User: Which surface does this nanobody cover on its target, a DUF2690 domain-containing protein from Cyanophyceae?

Target: MKYSQFCSIGLLAALSIGLSFSSAEETLADDPQCRGASCTDRNPVEFRCDQDAVVDEEIRKSVYRRQDSEQPQEIIIQRMYSPSCQANWTRAYIPSETYLFMRQDLSNGEQPTYGLVYVTGTGYFWADSNMSSSEVTNQACVSLSTGVWFWYDRYCTIFD

Starting nanobody: QVQLVESGGGLVQAGGSLRLSCAASGRTSDIAVSGWFRQAPGKEREFVAVVRVRRGSTDYAHSVKGRFTISRDNAKNTVYLQMNSLKPEDTAVYYCAVATVGYPSGTYAYWGQGTQVTVSS

Structure prediction before any mutation:
């Protein structure tokens, strides 16, 4: 969000002076703490990237976790995008013992992970990964335990 | 992008103990699960023990439960297998393996070269 502040235009004497003040306090979204690659692995709230963020991709998955419930539960995976930071991160509705992260699709064929966060909690809850540059093709991911053979099942948005 | 090196194998008499180590290098922050497997001559590779890196929970094959203990030193990126009350049937090449968050489910993405454990009767 962007704001320009103005000093109030007041009196007829102010008209004779002919000057107006603008209040220079812009929103924090107009002054990002990082941009692109410099956002890698950084917290989106701490670096003020969350203030202009939008969801640009979302998937929903039905998952079964024996340690949680005998019935399937729905998880939600969102790729967040901050235009001011030129960064993406994962926001997800997931259970305890979940990794949240971004994967990049590099031109050399490698697909490294960034912004890795491991979360614990009660029930299902919203959490965020740290960031990855939006300037590289990427996807938002979670990996959660299903309780089978100590596996973590990975669910990701498309690479975009 | 992860290299694993086992050490600590050798020859030991039945009833003895050994401690295996597996040092990880490279992109180790992505490791979610560390485990030990073994393969005796002419047999299929079998699961021995596993630890979830962040949670710390462990599991064991029935044949080693109560005798073997898996542990991890996160600062050193090293997983250990303490093997007590060893039996001749524990003779095998022991492999460490890791699963990372970026790799497909059900896959141990990286494996060590193996270390020989021989238990004499």
């Amino acid at each position: 969000m962007k704001y320009s502040q103005f000093c109030s235009i007041g009196l007829l004497a102010a008209l004779s002076i002919g000057l107006s003040f603008s209040s220079a306090e812009e929103t924090l979204a107009d002054d990002p703490q990082c941009r692109g690659a410099s956002c890698t692995d950084r917290n989106p709230v701490e670096f003020r990237c969350d203030q202009d963020a939008v969801v640009d991709e979302e998937i929903r998955k039905s998952v079964y976790r024996r340690q949680d419930s005998e019935q399937p539960q729905e998880i939600i995976i969102q790729r967040m995008y901050s235009p001011s930071c030129q960064a993406n991160w994962t926001r997800a509705y997931i259970p305890s013992e979940t990794y949240l992260f971004m994967r990049q699709d590099l031109s050399n064929g490698e697909q490294p992970t960034y912004g890795l966060v491991y979360v614990t909690g009660t029930g299902y809850f919203w959490a965020d990964s740290n960031m990855s540059s939006s300037e590289v093709t990427n996807q938002a991911c979670v990996s959660l335990s299903t309780g089978v053979w100590f596996w973590y099942d990975r669910y990701c948005t498309i690479f975009d | 992008q992860v290299q694993l090196v086992e050490s600590g194998g050798g020859l030991v008499q039945a009833g003895g103990s050994l401690r295996l180590s597996c040092a990880a290098s490279g992109r180790t922050s992505d490791i979610a699960v560390s485990g030990w497997f073994r393969q005796a001559p002419g047999k299929e590779r079998e699961f021995v023990a596993v630890v979830r890196v962040r949670r710390g929970s462990t599991d064991y094959a029935h044949s080693v439960k109560g005798r073997f203990t898996i542990s991890r030193d996160n600062a050193k990126n090293t997983v250990y297998l303490q093997m007590n009350s060893l039996k001749p049937e524990d003779t095998a090449v022991y492999y460490c393996a890791v699963a990372t968050v970026g790799y497909p489910s059900g896959t141990y993405a990286y494996w060590g070269q193996g270390t020989q454990v021989t238990v004499s009767s």

Expert: It covers several strands and their neighbouring loops. The patch is rich in aromatics, including the target's Y99, F101, Y118 and W149 through Y152, with charged E97, D153 and R154 among them. Numbering is sequential along each chain, not by an antibody scheme. Every structure and binding outcome here is computed, not measured.

User: The first variant is R55H/V101Q/G102Y. In CDR2, R55 forms a salt bridge with the target's E97. In CDR3, V101 rests against Y99, F101 and L116, while the backbones of V101 and G102 hydrogen-bond to S143 and R154. Does this favour binding or disfavour it?

Expert: It strongly disfavours it in the prediction, and no reliable pose emerges. Weakening the salt bridge, putting an amide among hydrophobic groups and crowding a glycine site could each contribute.

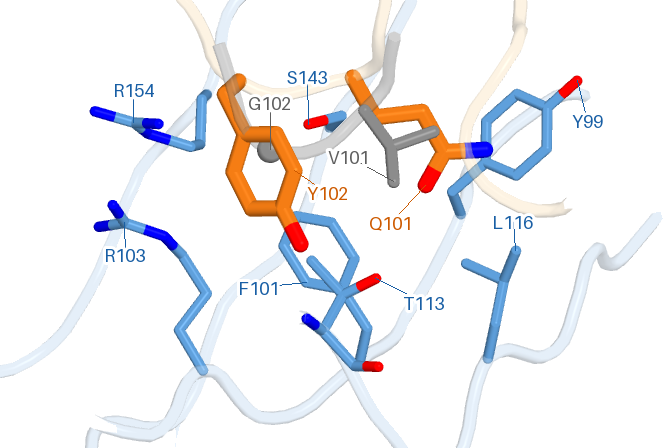
V101Q and G102Y overlaid on the earlier pose near Y99, F101 and R154, with old side chains gray, new ones orange and target residues blue. Only one of the repeated predictions is pictured each time, with dashes for its possible hydrogen bonds; the text counts only contacts that most of the models share.

User: A32 in CDR1 lies against the target's Y99 and Y152. Should I expect A32D to boost binding?

Expert: No, expect a steep decline, with no dependable placement of the nanobody. A carboxylate between two aromatic rings would probably give up water with little in return.

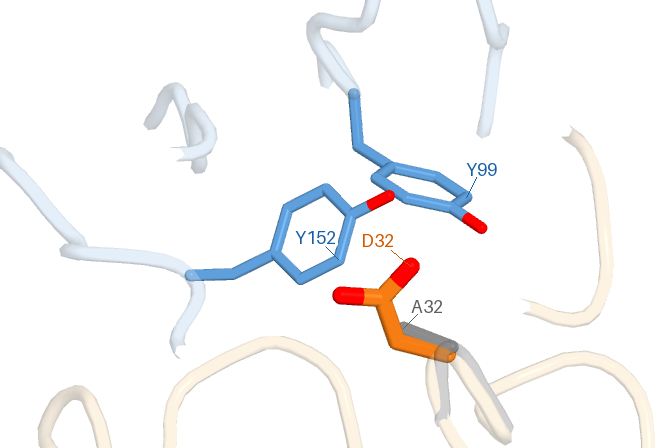
A32D overlaid on the earlier pose beside the target's Y99 and Y152.

User: Next is R52N/R54E/G106N. In CDR2, R52 pairs with the target's E97, hydrogen-bonds to S145 and touches F150 and Y152, while R54 lies on Y99 and Y118. G106 in CDR3 grazes W151. Does this variant show enhanced affinity over the running best?

Expert: Yes, predicted affinity is enhanced, and it replaces the starting design as the running best. N52 gives up E97 and S145 but keeps F150 and hydrogen-bonds to Y152. E54 meets the same two tyrosines, and N106 settles against W151, although the binder's V33 loses Y152. The new contacts may help, as may less positive charge crowded into CDR2, but no one replacement can take the credit.

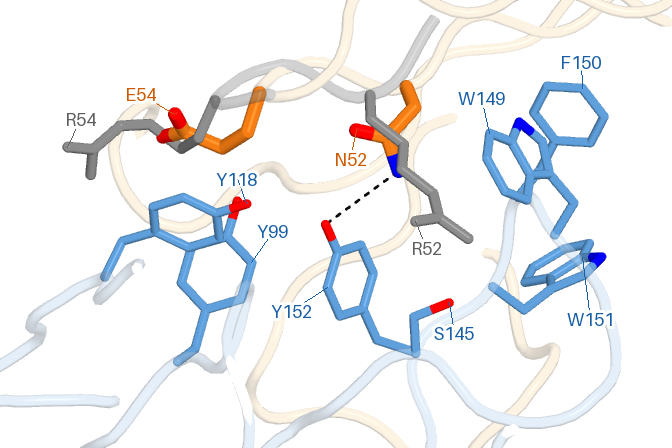
R52N and R54E with the target's Y99, Y118, F150 and Y152.

User: On that design, consider Y103D/S105T/Y108G, all in CDR3. Y103 brushes the target's R154, S105 touches and hydrogen-bonds to D153, and Y108 leans on W151. Is binding favoured or disfavoured?

Expert: Heavily disfavoured in the model, and the nanobody sits differently. D103 and G108 find no stable partners. T105 now touches F101, T113 and L116, with hydrogen bonds to T113 and, through its backbone, R154. Removing two aromatic side chains may undermine the loop's original seating.

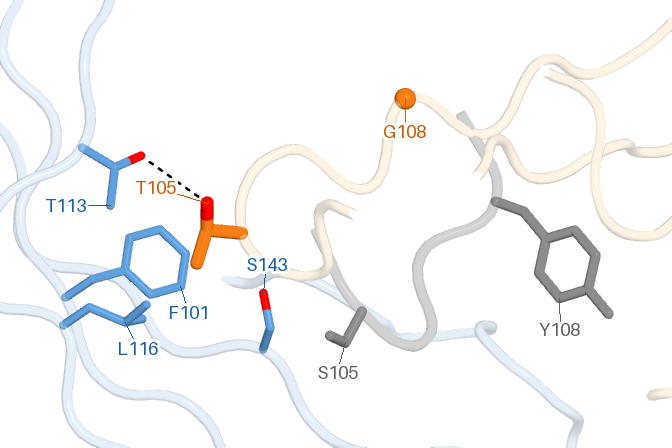
S105T and Y108G near the target's F101, T113 and L116, with the old binder overlaid on the new pose.

User: What about D30V/V101N/P104D? D30 in CDR1 touches the target's T113, V101 fills its site by Y99, F101 and L116, and P104 skims R154. Should I expect a boost?

Expert: No, expect much weaker binding, with no trustworthy pose. A polar group again lands in valine's hydrophobic site, and losing proline may loosen CDR3, though these effects cannot be separated from that of D30V.

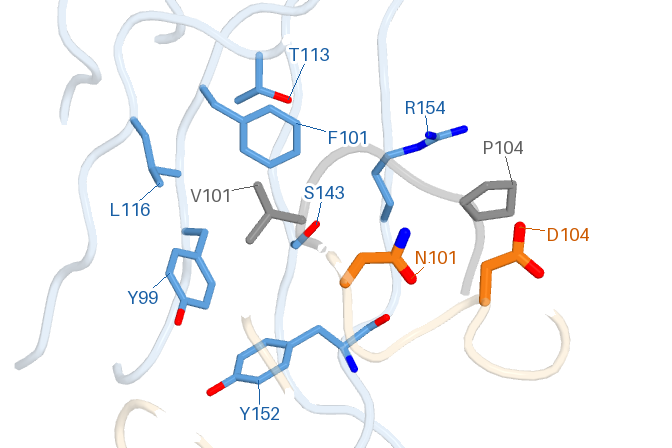
V101N and P104D overlaid on the earlier pose near the target's Y99, F101, L116 and R154.

User: D59 in CDR2 sits against the target's F150. Does D59E show enhanced affinity?

Expert: No, modelled affinity is comparable, so the running best stands. E59 still contacts F150, suggesting room for an extra methylene but no reward for it.

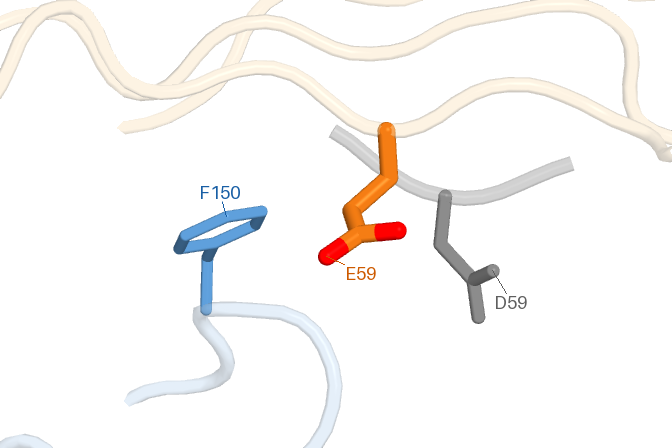
D59E beside the target's F150.

User: Back to the binder's A32, against Y99 and Y152. Does A32M favour binding or disfavour it?

Expert: It strongly favours predicted binding and becomes the running best. M32 touches the same tyrosines, and its long, flexible, nonpolar side chain probably fills the space between them better. Elsewhere, the binder's V33 regains Y152, framework F47 meets W149, and D30 trades packing against T113 for a hydrogen bond.

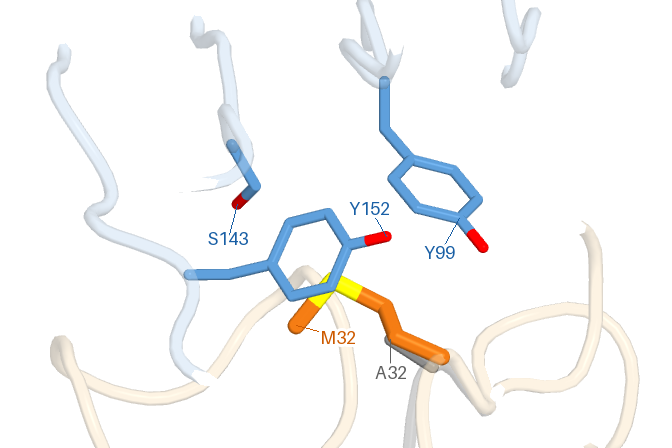
A32M with the target's Y99, S143 and Y152.

User: With M32 in place, V101 contacts the target's Y99, F101, T113 and L116, and its backbone bonds to S143. Should I expect V101A to boost binding?

Expert: No, expect a large drop. A101 keeps the backbone bond and F101 but no longer reaches the other three residues. The binder's D30 and N106 also each lose a hydrogen bond. Valine's branched side chain apparently fills a space that a methyl group cannot.

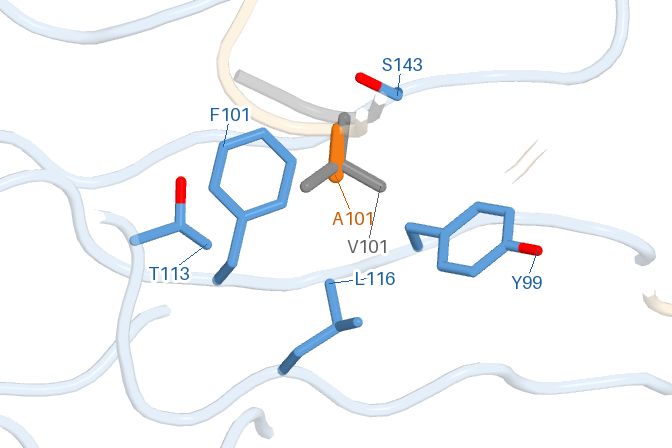
V101A among the target's Y99, F101, T113, L116 and S143.

User: Now M32A/E54R/Y103F. M32 lies against the target's Y99 and Y152, E54 against Y99 and Y118, and Y103 only just reaches R154. Is affinity enhanced over the running best?

Expert: No, computed affinity is greatly diminished, and the pose is unresolved. Giving up methionine probably costs packing. Yet the starting design has a defined pose with both A32 and R54, so Y103F or the combination with N52 and N106 may matter too.

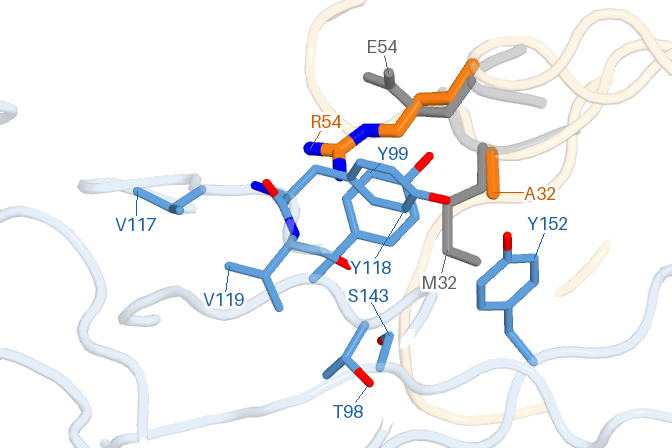
M32A and E54R overlaid on the earlier pose near the target's Y99, Y118 and Y152.

User: Take E54D/V101T/N106Y. E54 and V101 hold the contacts just described, while N106 lies on the target's W151 and hydrogen-bonds to the Y152 backbone. Does this favour binding or disfavour it?

Expert: The prediction disfavours it sharply and offers no convincing pose. Threonine has valine's shape but brings a hydroxyl into a largely hydrophobic site. Aspartate shortens the reach at 54, and tyrosine may be too bulky at 106. Any of these could be responsible.

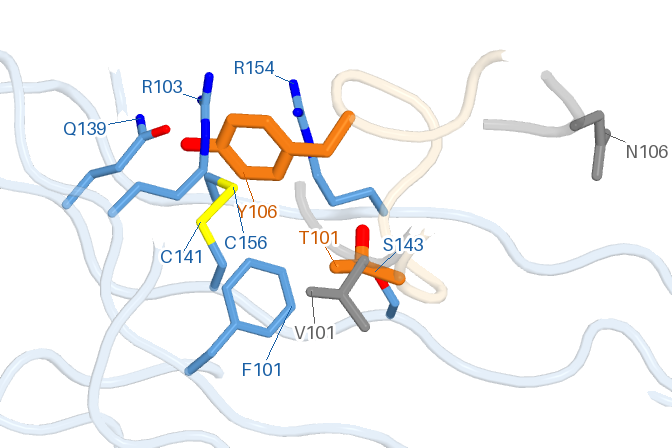
V101T and N106Y overlaid on the earlier pose near the target's F101, R103, S143 and R154.

User: S29 in CDR1 makes only glancing contact with the target's L116. Should I expect a boost from S29G?

Expert: No, expect a decline. G29 grazes L116 just as serine does, while the binder's Y108 loses W151. Glycine might make CDR1 too flexible, but the local contacts do not explain the result.

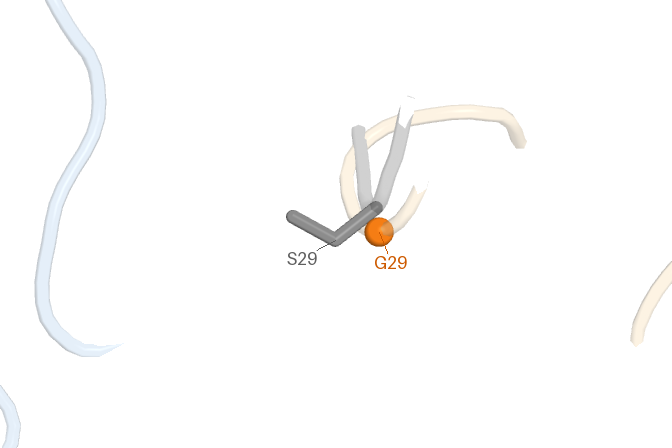
Close-up of S29G, with no target residue near enough to draw.

User: E54 rests on the target's Y99 and Y118. Does E54Y show enhanced affinity?

Expert: No, it is predicted to be diminished. Y54 touches both tyrosines, and Y108 again leaves W151. Arginine, glutamate and tyrosine all reach this pair, so contact alone does not explain the preference; the rigid ring may simply fit less well.

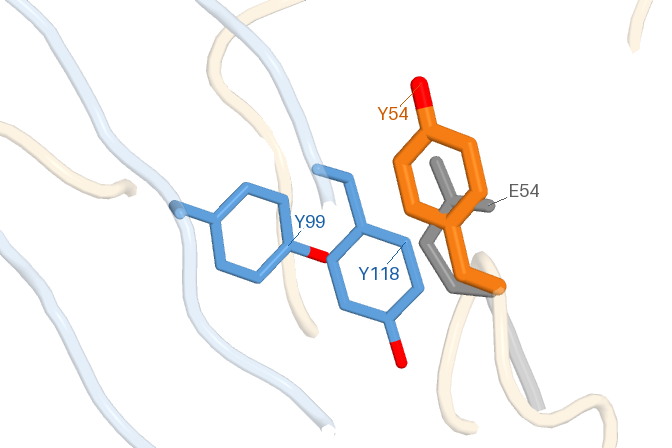
E54Y beside the target's Y99 and Y118.

User: V33 in CDR1 nestles against the target's F150 and Y152. Does V33L favour binding or disfavour it?

Expert: It disfavours it in the model. L33 keeps both partners, and the binder gains an R27 hydrogen bond to T113 and a P104 contact with R154. However, V50 and D59 lose their links to W149, and V101 loses its backbone bond to S143. The larger side chain seems to nudge the surrounding interface out of place.

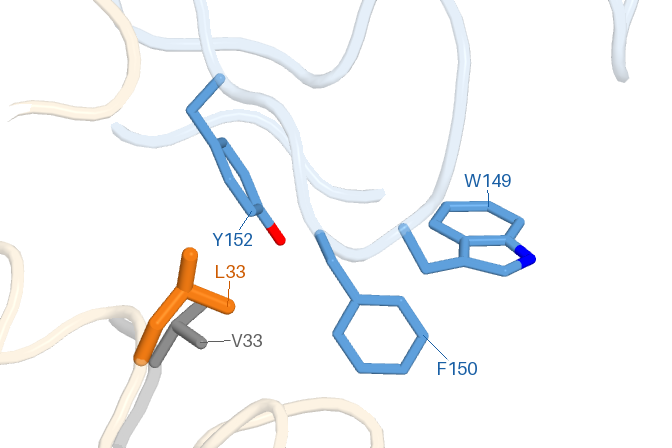
V33L with the target's W149, F150 and Y152.

User: Consider M32K/N52D/R55T. M32 sits by the target's Y99 and Y152, N52 touches F150 and hydrogen-bonds to Y152, and R55 pairs with E97. Should I expect stronger binding?

Expert: No, expect it to be far weaker, with no credible pose. Two charges enter an aromatic patch and a salt bridge is removed. Each is a plausible cost, though their shares are unknown.

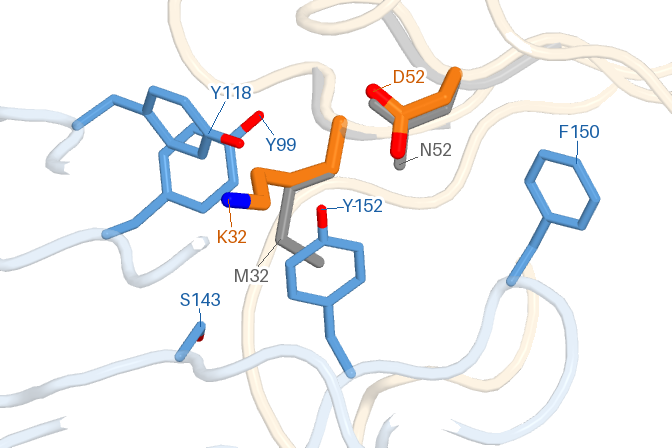
M32K and N52D overlaid on the earlier pose near the target's Y99, F150 and Y152.

User: Returning to S29 and its light touch on the target's L116, does S29D show enhanced affinity?

Expert: No, predicted affinity is comparable, and the running best is kept. D29 hardly engages L116, so its charge probably stays in water. Y108 loses W151 here too, which suggests that this loss alone does not account for the declines with S29G and E54Y.

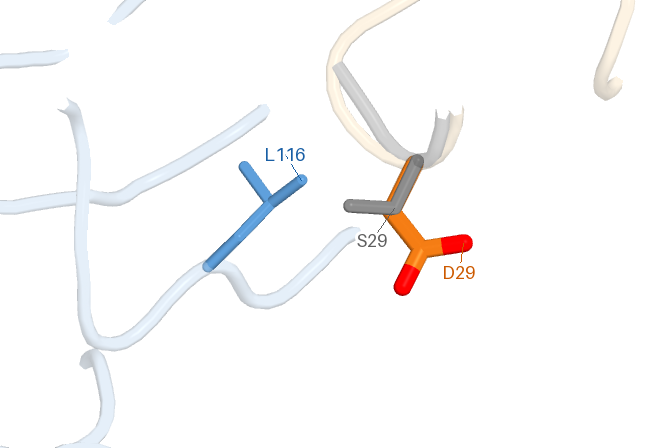
S29D near the target's L116.

User: Which design is best overall, and what does this target want from a binder?

Expert: The best carries A32M/R52N/R54E/G106N. Its interface is modelled with confidence, and its predicted binding is far better than that of the start.

Final nanobody: QVQLVESGGGLVQAGGSLRLSCAASGRTSDIMVSGWFRQAPGKEREFVAVVNVERGSTDYAHSVKGRFTISRDNAKNTVYLQMNSLKPEDTAVYYCAVATVGYPSNTYAYWGQGTQVTVSS

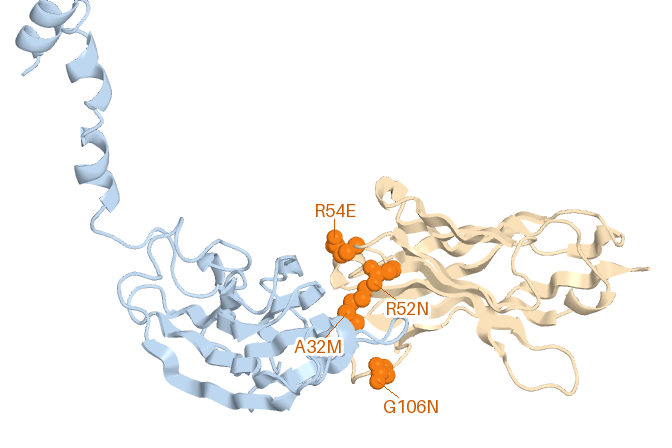
The whole final complex, with the target pale blue, the binder pale orange and side chains that differ from the start as orange spheres.

The predictions favour nonpolar side chains of the right size against the target's aromatic surface. The clearest cases on the binder are methionine at 32 against Y99 and Y152, valine at 101 against Y99, F101, T113 and L116, and valine rather than leucine at 33 against F150 and Y152.

Around that core, they favour N52, E54 and N106 as a set, with both asparagines hydrogen-bonding to the target's Y152. The binder's R55 salt bridge to E97 and the G102 and S105 hydrogen bonds to R154 and D153 are sensible to keep, though these residues change only alongside others. Aspartate at 29 and glutamate at 59 are tolerated.

The predictions argue against aspartate at 32, alanine at 101, glycine at 29 and tyrosine at 54. Lysine at 32 and polar side chains at 101 also look best avoided, although that evidence comes only from combined replacements.